User: What is the target, and where does the antibody sit on it?

Expert: The target is a DUF2285 domain-containing protein from Hyphomicrobiales, possibly just one domain of it. The site combines a helical surface rich in aromatic residues and arginines with a loop near the N-terminus. Every structure and outcome here is computed, and none is measured.

User: The target sequence is: MPKQPNSHIANAAPTSSVPTGYDEDRMLTYIRLLDASAEGTDWREVARIVLHIDPEREPERAFRAWATHLARARWMTRKRNELRQLHDEWWG

The starting antibody Fv is: VH: QVQLVQSGAEVKKPGASVKVSCKASGYTFIADQANWVRQATGQGLEWMGWIYMNIGGTGYAQKFQGRVTMTRNTSISTAYMELSSLRSEDTAVYYCARNNEDSPPDLLYYWGQGTTVTVSS VL: QSVLTQPPSVSAAPGQKVTISCSGSSSNIESGFVSWYQQLPGTAPKLLIYDDDDRPSGIPDRFSGSKSGTSATLGITGLQTGDEADYYCGTQEDVDSTTRVFGGGTKLTVL

Co-folded model of the target and the binder:
Amino acid sequence: MPKQPNSHIANAAPTSSVPTGYDEDRMLTYIRLLDASAEGTDWREVARIVLHIDPEREPERAFRAWATHLARARWMTRKRNELRQLHDEWWG
Amino acid sequence: QVQLVQSGAEVKKPGASVKVSCKASGYTFIADQANWVRQATGQGLEWMGWIYMNIGGTGYAQKFQGRVTMTRNTSISTAYMELSSLRSEDTAVYYCARNNEDSPPDLLYYWGQGTTVTVSS
Amino acid sequence: QSVLTQPPSVSAAPGQKVTISCSGSSSNIESGFVSWYQQLPGTAPKLLIYDDDDRPSGIPDRFSGSKSGTSATLGITGLQTGDEADYYCGTQEDVDSTTRVFGGGTKLTVL
């Protein structure tokens, strides 16, 4: 089966205070990270399945990628929710 | 209630080493990072480095590379910072700080009470 | 000398408002997240603001953060004598760095 076209996962998520092109290309990855976190999925399985980093071969790289990208996903959700709240106040 | 409790004050001579501990209670999430920050008397805050509590990966400020070692004991939720080849300029209060579950790993959310290290001849 | 520049001191009367600035660069303040810390005399720092403008649980909304270009601002309204403290900004040292840097601190006096 052909490899699913997806963007390379950096060793750490961006630290920018605004969404970047990297973030835009990985929105599905961020959603999957949030869903896995809500389900209590082990970070090793998340790194393997969602981030495509083998936690047994590269445990520090996998952990850092998982931890930083999950935090990034949570930040993006908070900012999106703040914009939605402002919109609701205008229309509600 | 999250608490970070650090080890007691230390008096050292130049050339010695010091190891400061920071024990967390009320705090159990996986993406747990401990940071170390120091403050000389009447001076500002200076970041020293971090350790991921789960897997032990570290990152040190370049100024301290080669002199600092950060370790942890996960069974007692304790982080350690050891600084070697002490000089009088290392006299400071040393703080640990840790993130919370919903924040980025490098956020200094919870702070320990500080450990005074005095280096004098 | 500090990568991030803060005024050394500010003062205002109880009930008034004050702002504390933190000036940096495009690679730290502008592109990265800014946090603010309060240090009451003889105590450890305490997080007031993170992610530029978010408040931790328990921090009242009279504390606020904002950012424009390479400058960040902590705002404090309804000043109380208990707000007398040192205030520090913090952010990344450089783009995509895990290294943290702090401003030199600002002493707030409530007269």

I mark heavy and light chain residues H: and L:, leave target residues unprefixed, and number each chain sequentially. The baseline is the best design so far. What happens with arginine in place of both H:Glu101 and L:Asp96?

Expert: Predicted affinity is far lower, so the start remains the baseline. H:Glu101 and L:Asp96 make backbone hydrogen bonds to Arg74 and Thr15, respectively, whereas the variant cannot be placed reliably. Turning acids positive near an arginine-rich surface plausibly causes repulsion.

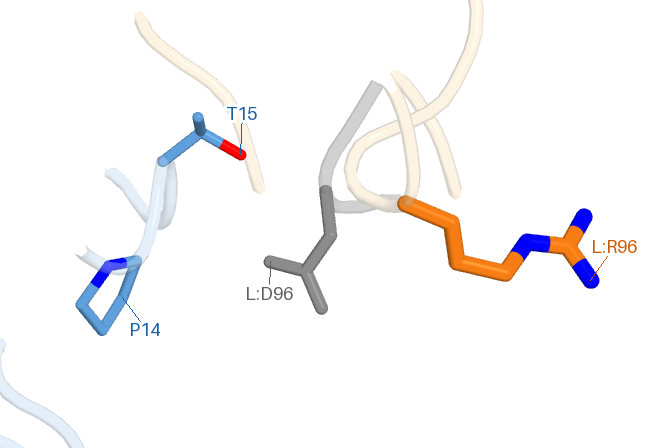
Arginine (orange) in place of L:Asp96 (gray), overlaid on the earlier pose, with target Pro14 and Thr15 in blue. Throughout, dashed lines are the polar contacts of just the one model drawn; the discussion ignores those that don't recur across predictions.

User: What about glutamate in place of H:Asn54 and tryptophan in place of H:Pro105?

Expert: The pair is predicted to boost binding and enters the baseline. In CDR-H2, H:Glu54 keeps asparagine's contact with Phe63, packs against and hydrogen-bonds to Trp43, and forms a salt bridge with Arg44. In CDR-H3, proline's contact with Ala67 gives way to tryptophan against Arg64 and Thr68. H:Glu101 also gains a salt bridge to Arg74. Complementary charge and a broader ring may both help.

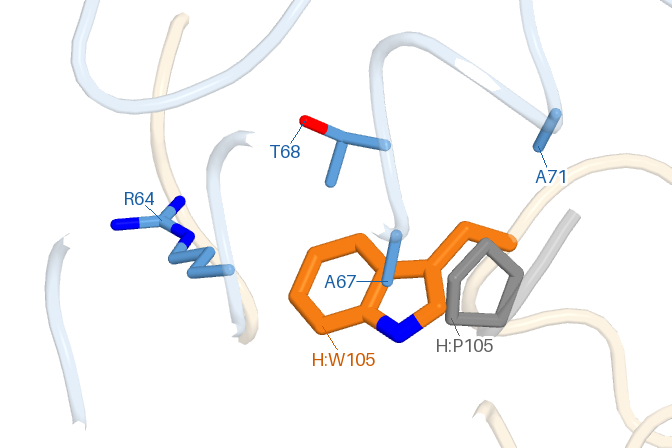
Tryptophan in place of H:Pro105, with Arg64, Ala67, Thr68 and Ala71.

User: And lysine in place of H:Ile30, with leucine in place of L:Gln92?

Expert: Predicted affinity is about the same, and neither is kept. In CDR-H1, lysine retains isoleucine's contact with Trp66 but loses Trp43. In CDR-L3, leucine trades a hydrogen bond to Thr15 for packing. H:Trp105 also leaves Arg64.

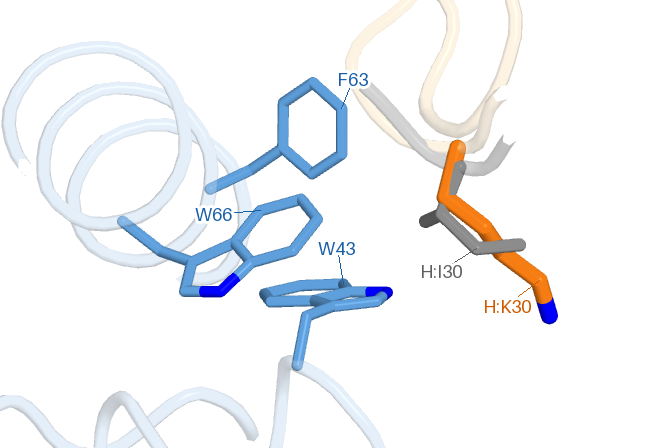
Lysine in place of H:Ile30, with Trp43, Phe63 and Trp66.

User: How about glutamate in place of H:Tyr52, tryptophan in place of H:Gly57 and valine in place of H:Trp105?

Expert: These are predicted to destabilize the complex greatly, so the baseline stands. There, H:Tyr52 lies against Phe63 and Arg64, H:Trp105 meets Arg64 and Thr68, and H:Gly57 grazes Glu60. The variant has no dependable binding geometry. Lost aromatic packing or crowding by the new tryptophan could be responsible.

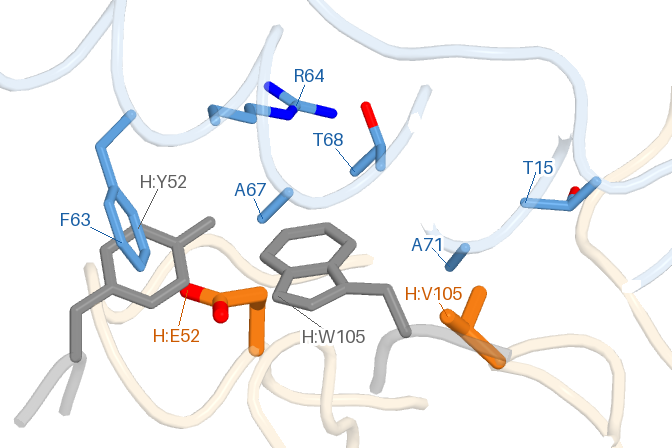
Valine in place of H:Trp105 and glutamate in place of H:Tyr52, with Phe63, Arg64, Ala67 and Thr68.

User: What of tyrosine in place of H:Ala31, arginine in place of H:Ile55 and isoleucine in place of H:Gly57?

Expert: This variant is predicted to bind far more weakly and is dropped. H:Ala31 normally rests on Trp66, and H:Ile55 on Trp43, Glu60 and Phe63. All the replacements are larger and may not fit, though no trustworthy arrangement emerges to confirm this.

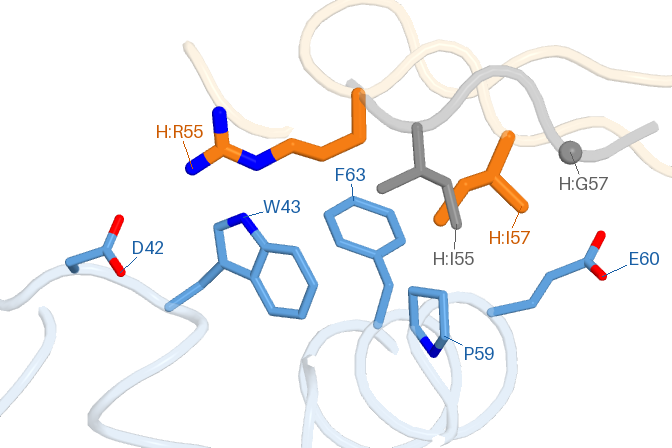
Arginine in place of H:Ile55 and isoleucine in place of H:Gly57, with Trp43, Glu60 and Phe63.

User: And glutamine in place of L:Asp52, with leucine in place of L:Gln92?

Expert: Predicted affinity is much higher, and both join the baseline. In CDR-L2, aspartate's hydrogen bond to Ser17 becomes a glancing contact, while the backbone of L:Gly32 gains a bond to that serine. Leucine again packs against Thr15 instead of bonding to it. Elsewhere, H:Glu54 loses its hydrogen bond to Trp43, H:Ile55 its contact with Glu60, and L:Asp54 its salt bridge to Arg78. These contacts do not explain so large a gain, and neither substitution is seen alone.

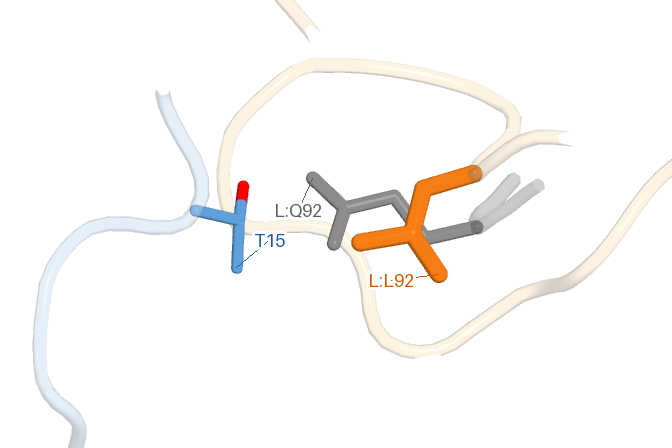
Leucine in place of L:Gln92, with Thr15.

User: What about proline in place of H:Trp105, aspartate in place of L:Gln52 and arginine in place of L:Leu92?

Expert: Together they are predicted to diminish binding, and the baseline holds. Proline meets Ala67 and Thr68, where tryptophan has no consistent partner in this baseline. Aspartate only brushes Ser17, and arginine packs against Thr15, like their predecessors. Despite gains elsewhere, including L:Asp54 pairing with Arg78, the salt bridge from H:Glu101 to Arg74 disappears, which may contribute.

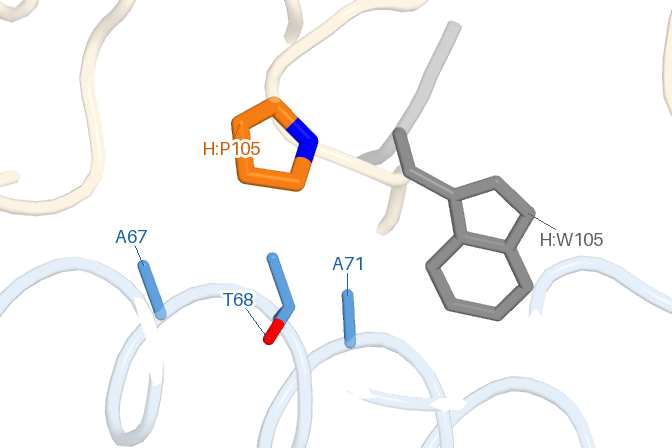
Proline in place of H:Trp105, with Ala67, Thr68 and Ala71, the old binder overlaid on the new pose.

User: How do threonine in place of H:Ile30, serine in place of H:Gly57 and methionine in place of H:Pro104 fare?

Expert: The variant is predicted to bind more tightly and becomes the baseline. Threonine keeps Trp66 and exchanges Phe63 for Trp43. Serine packs against Glu60, which glycine hardly reaches. Proline's contact with Ala71 gives way to methionine against Arg72 and Trp75, surfaces that should suit a long, flexible, nonpolar chain. H:Glu54 regains its bond to Trp43, H:Ile55 returns to Glu60, and H:Trp105 reaches Ala13. The credit belongs to the set.

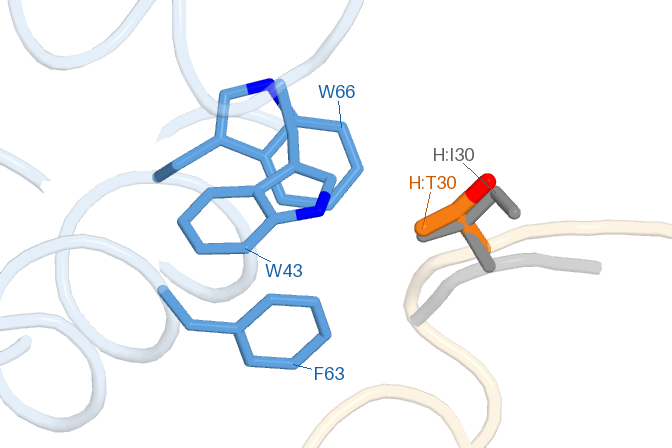
Threonine in place of H:Ile30, with Trp43, Phe63 and Trp66.

User: And threonine in place of both H:Glu54 and H:Ser57?

Expert: Predicted binding hardly changes, so the baseline stays. H:Thr54 keeps Phe63 but loses the packing and hydrogen bond with Trp43, suggesting that these are dispensable here. H:Thr57 meets Glu60 as serine does.

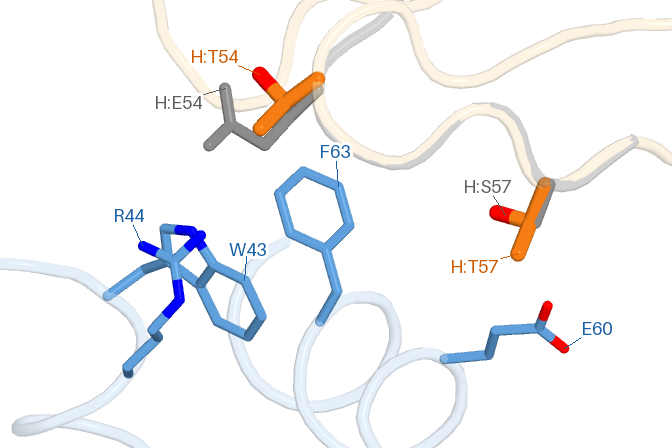
Threonine in place of H:Glu54 and H:Ser57, with Trp43, Arg44, Glu60 and Phe63.

User: What about lysine in place of H:Thr30 and tyrosine in place of L:Asp51?

Expert: The complex is predicted to be about as stable, and neither is adopted. Lysine again keeps Trp66 and loses Trp43. Tyrosine lies against Trp75 and Arg78, which aspartate only skims. The effects may cancel, or both may be small.

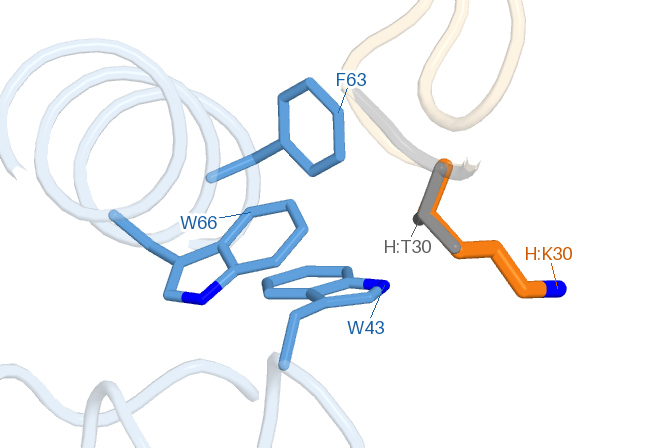
Lysine in place of H:Thr30, with Trp43, Phe63 and Trp66.

User: And glutamine in place of both H:Glu54 and L:Ser31?

Expert: Predicted affinity stays level, leaving the baseline unchanged. H:Gln54 holds Phe63 but gives up Trp43. In CDR-L1, L:Gln31 preserves serine's bonding to Ser17 and extends it to Ser16. These hydrogen bonds use the binder's backbone, which may explain why the side chain can vary.

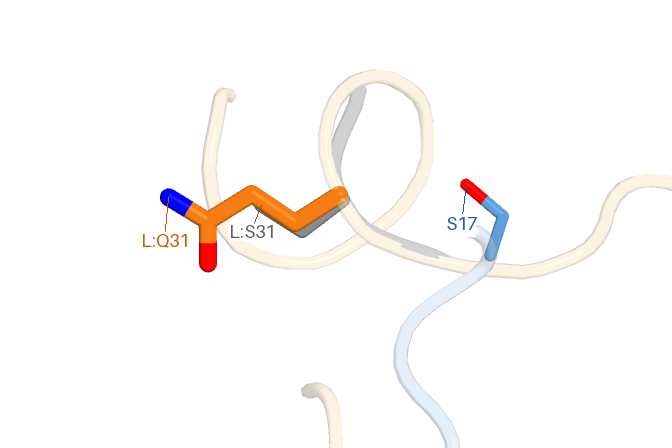
Glutamine in place of L:Ser31, with Ser17.

User: What follows from alanine in place of H:Ser57, serine in place of L:Phe33 and isoleucine in place of L:Leu92?

Expert: The set is predicted to diminish binding sharply and is discarded. L:Phe33 spans Thr15, Ser16, Ser17 and Trp75, linking loop and helix, whereas serine offers only backbone hydrogen bonding to Thr15. Isoleucine scarcely reaches Thr15, and alanine keeps Glu60. Among other shifts, H:Glu101 loses its backbone bond to Arg74. Removing the ring is the likeliest cause, though it is not isolated.

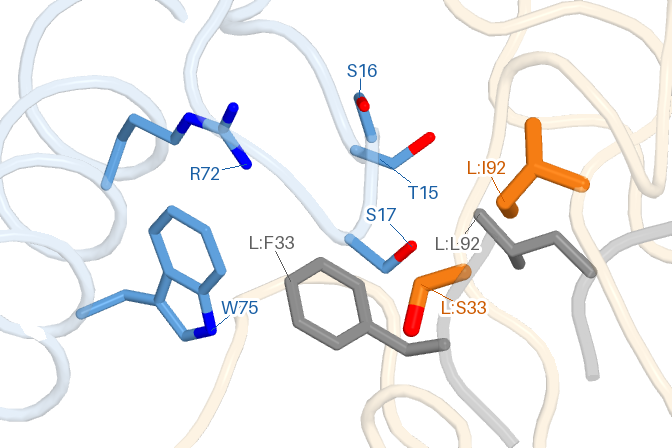
Serine in place of L:Phe33 and isoleucine in place of L:Leu92, with Thr15, Ser16, Ser17 and Trp75.

User: How about aspartate in place of L:Glu30, histidine in place of L:Ser31 and aspartate in place of L:Leu92?

Expert: Predicted affinity is similar, and the baseline remains. Either acid at L:30 just grazes Ser17. Histidine keeps the backbone bonds to Ser17 and adds packing and hydrogen bonds with Thr15 and Ser16. Losses may offset this: L:Asp92 makes little contact with Thr15, L:Asp96 loses some bonding to it, and L:Gly32 releases Ser17.

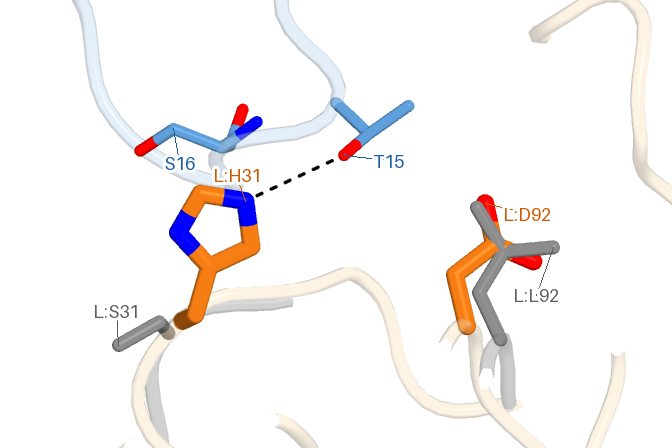
Histidine in place of L:Ser31 and aspartate in place of L:Leu92, with Thr15 and Ser16.

User: And histidine in place of H:Ser57, valine in place of H:Met104 and threonine in place of L:Gly32?

Expert: This variant is predicted to bind more weakly and is not kept. Histidine adds a hydrogen bond to Glu60, but the shorter valine meets Ala71 instead of Arg72 and Trp75. Threonine lacks glycine's backbone bond to Ser17, and L:Ser31 and L:Asp96 also lose backbone bonds to the loop. Reduced reach, a disturbed loop fit, or both could account for the decline.

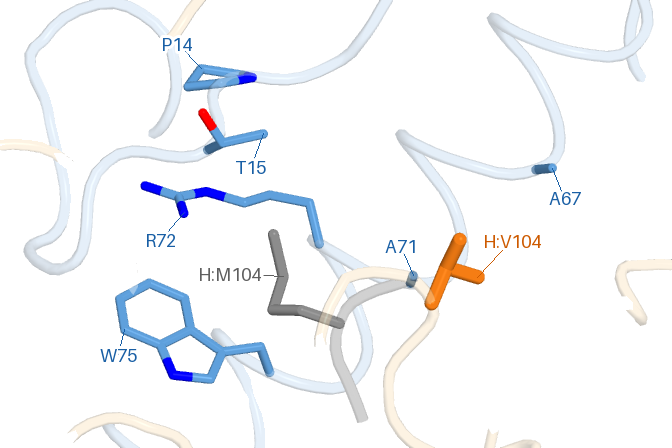
Valine in place of H:Met104, with Ala71, Arg72 and Trp75.

User: What of asparagine in place of L:Gly32 and tryptophan in place of L:Tyr50?

Expert: Predicted affinity is lower, so the baseline stands. The framework tryptophan reaches Trp75, where tyrosine has no lasting contact, but H:Met104 loses Arg72. Asparagine bonds to Thr15 instead of Ser17, while L:Ser31 and L:Asp96 again shed hydrogen bonds. This recurrence suggests that a side chain at L:32 disturbs the fit to the loop.

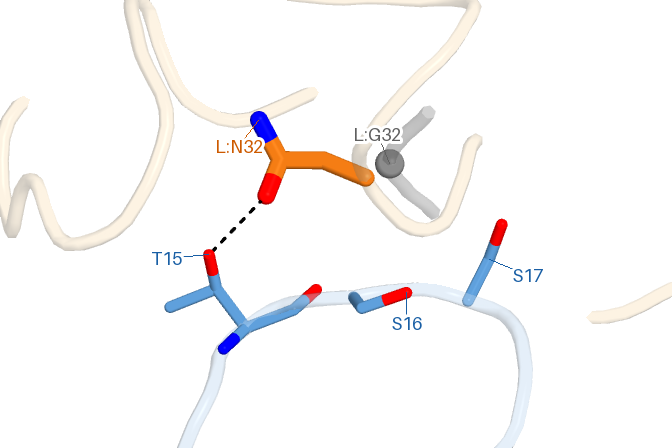
Asparagine in place of L:Gly32, with Thr15, Ser16 and Ser17.

User: And tyrosine in place of H:Trp105, threonine in place of L:Tyr50 and leucine in place of L:Asp51?

Expert: They are predicted to destabilize the complex and are left out. Tryptophan covers Ala13, Thr15, Thr68 and Ala71, whereas tyrosine hydrogen-bonds to Arg72 and leans on Trp75. The light chain positions make little or no contact before or after. H:Glu101 loses its packing and salt bridge with Arg74, so a shift in CDR-H3 may be the cause.

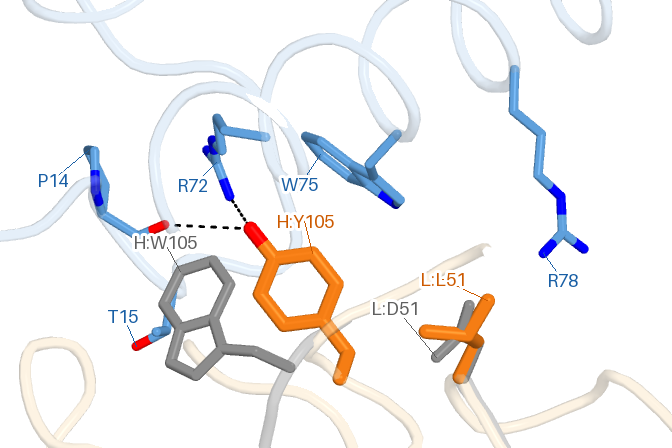
Tyrosine in place of H:Trp105 and leucine in place of L:Asp51, with Arg72, Trp75 and Arg78, the old binder overlaid on the new pose.

User: Which design comes out best overall?

Expert: The one carrying H:Thr30, H:Glu54, H:Ser57, H:Met104, H:Trp105, L:Gln52 and L:Leu92. Its predicted affinity is far higher than the starting design's, and its interface is modelled with confidence.

Its sequence is: VH: QVQLVQSGAEVKKPGASVKVSCKASGYTFTADQANWVRQATGQGLEWMGWIYMEIGSTGYAQKFQGRVTMTRNTSISTAYMELSSLRSEDTAVYYCARNNEDSMWDLLYYWGQGTTVTVSS VL: QSVLTQPPSVSAAPGQKVTISCSGSSSNIESGFVSWYQQLPGTAPKLLIYDQDDRPSGIPDRFSGSKSGTSATLGITGLQTGDEADYYCGTLEDVDSTTRVFGGGTKLTVL

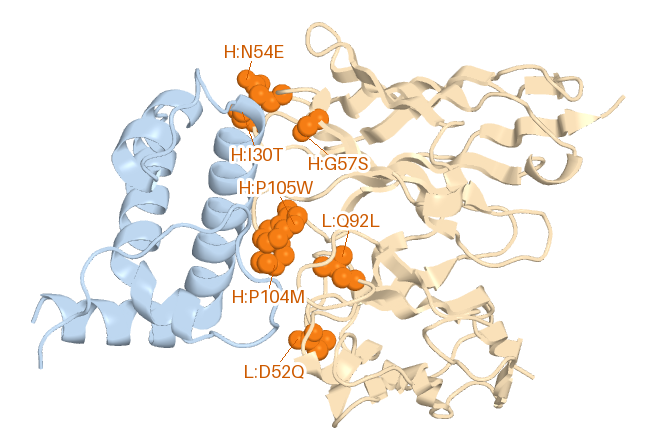
The final complex, with the target pale blue, the binder pale orange and the side chains that differ from the start as orange spheres.

User: What does this target want from a binder?

Expert: The predictions favor engaging helices and loop together, though grouped substitutions make each position's role an inference. Around Trp43, Phe63 and Trp66, they favor small H:Ala31, aromatic H:Tyr52 and hydrophobic H:Ile55, with serine or threonine at H:57 beside Glu60. In CDR-H3, they favor acidic H:Glu101 opposite Arg74, long nonpolar H:Met104 against Arg72 and Trp75, and the broad ring of H:Trp105.

Along Thr15 to Ser17, they favor backbone hydrogen bonding from L:31, L:Gly32 and L:Asp96, with aromatic L:Phe33 bridging to Trp75. L:Gln52 and L:Leu92 are favored as a pair, although aspartate at L:92 is tolerated in one combination. H:30, H:54 and L:31 accept several side chains.

The predictions disfavor combinations that turn H:Glu101 and L:Asp96 positive, crowd CDR-H1 and CDR-H2, shrink the interface aromatics or H:Met104, or give L:32 a side chain.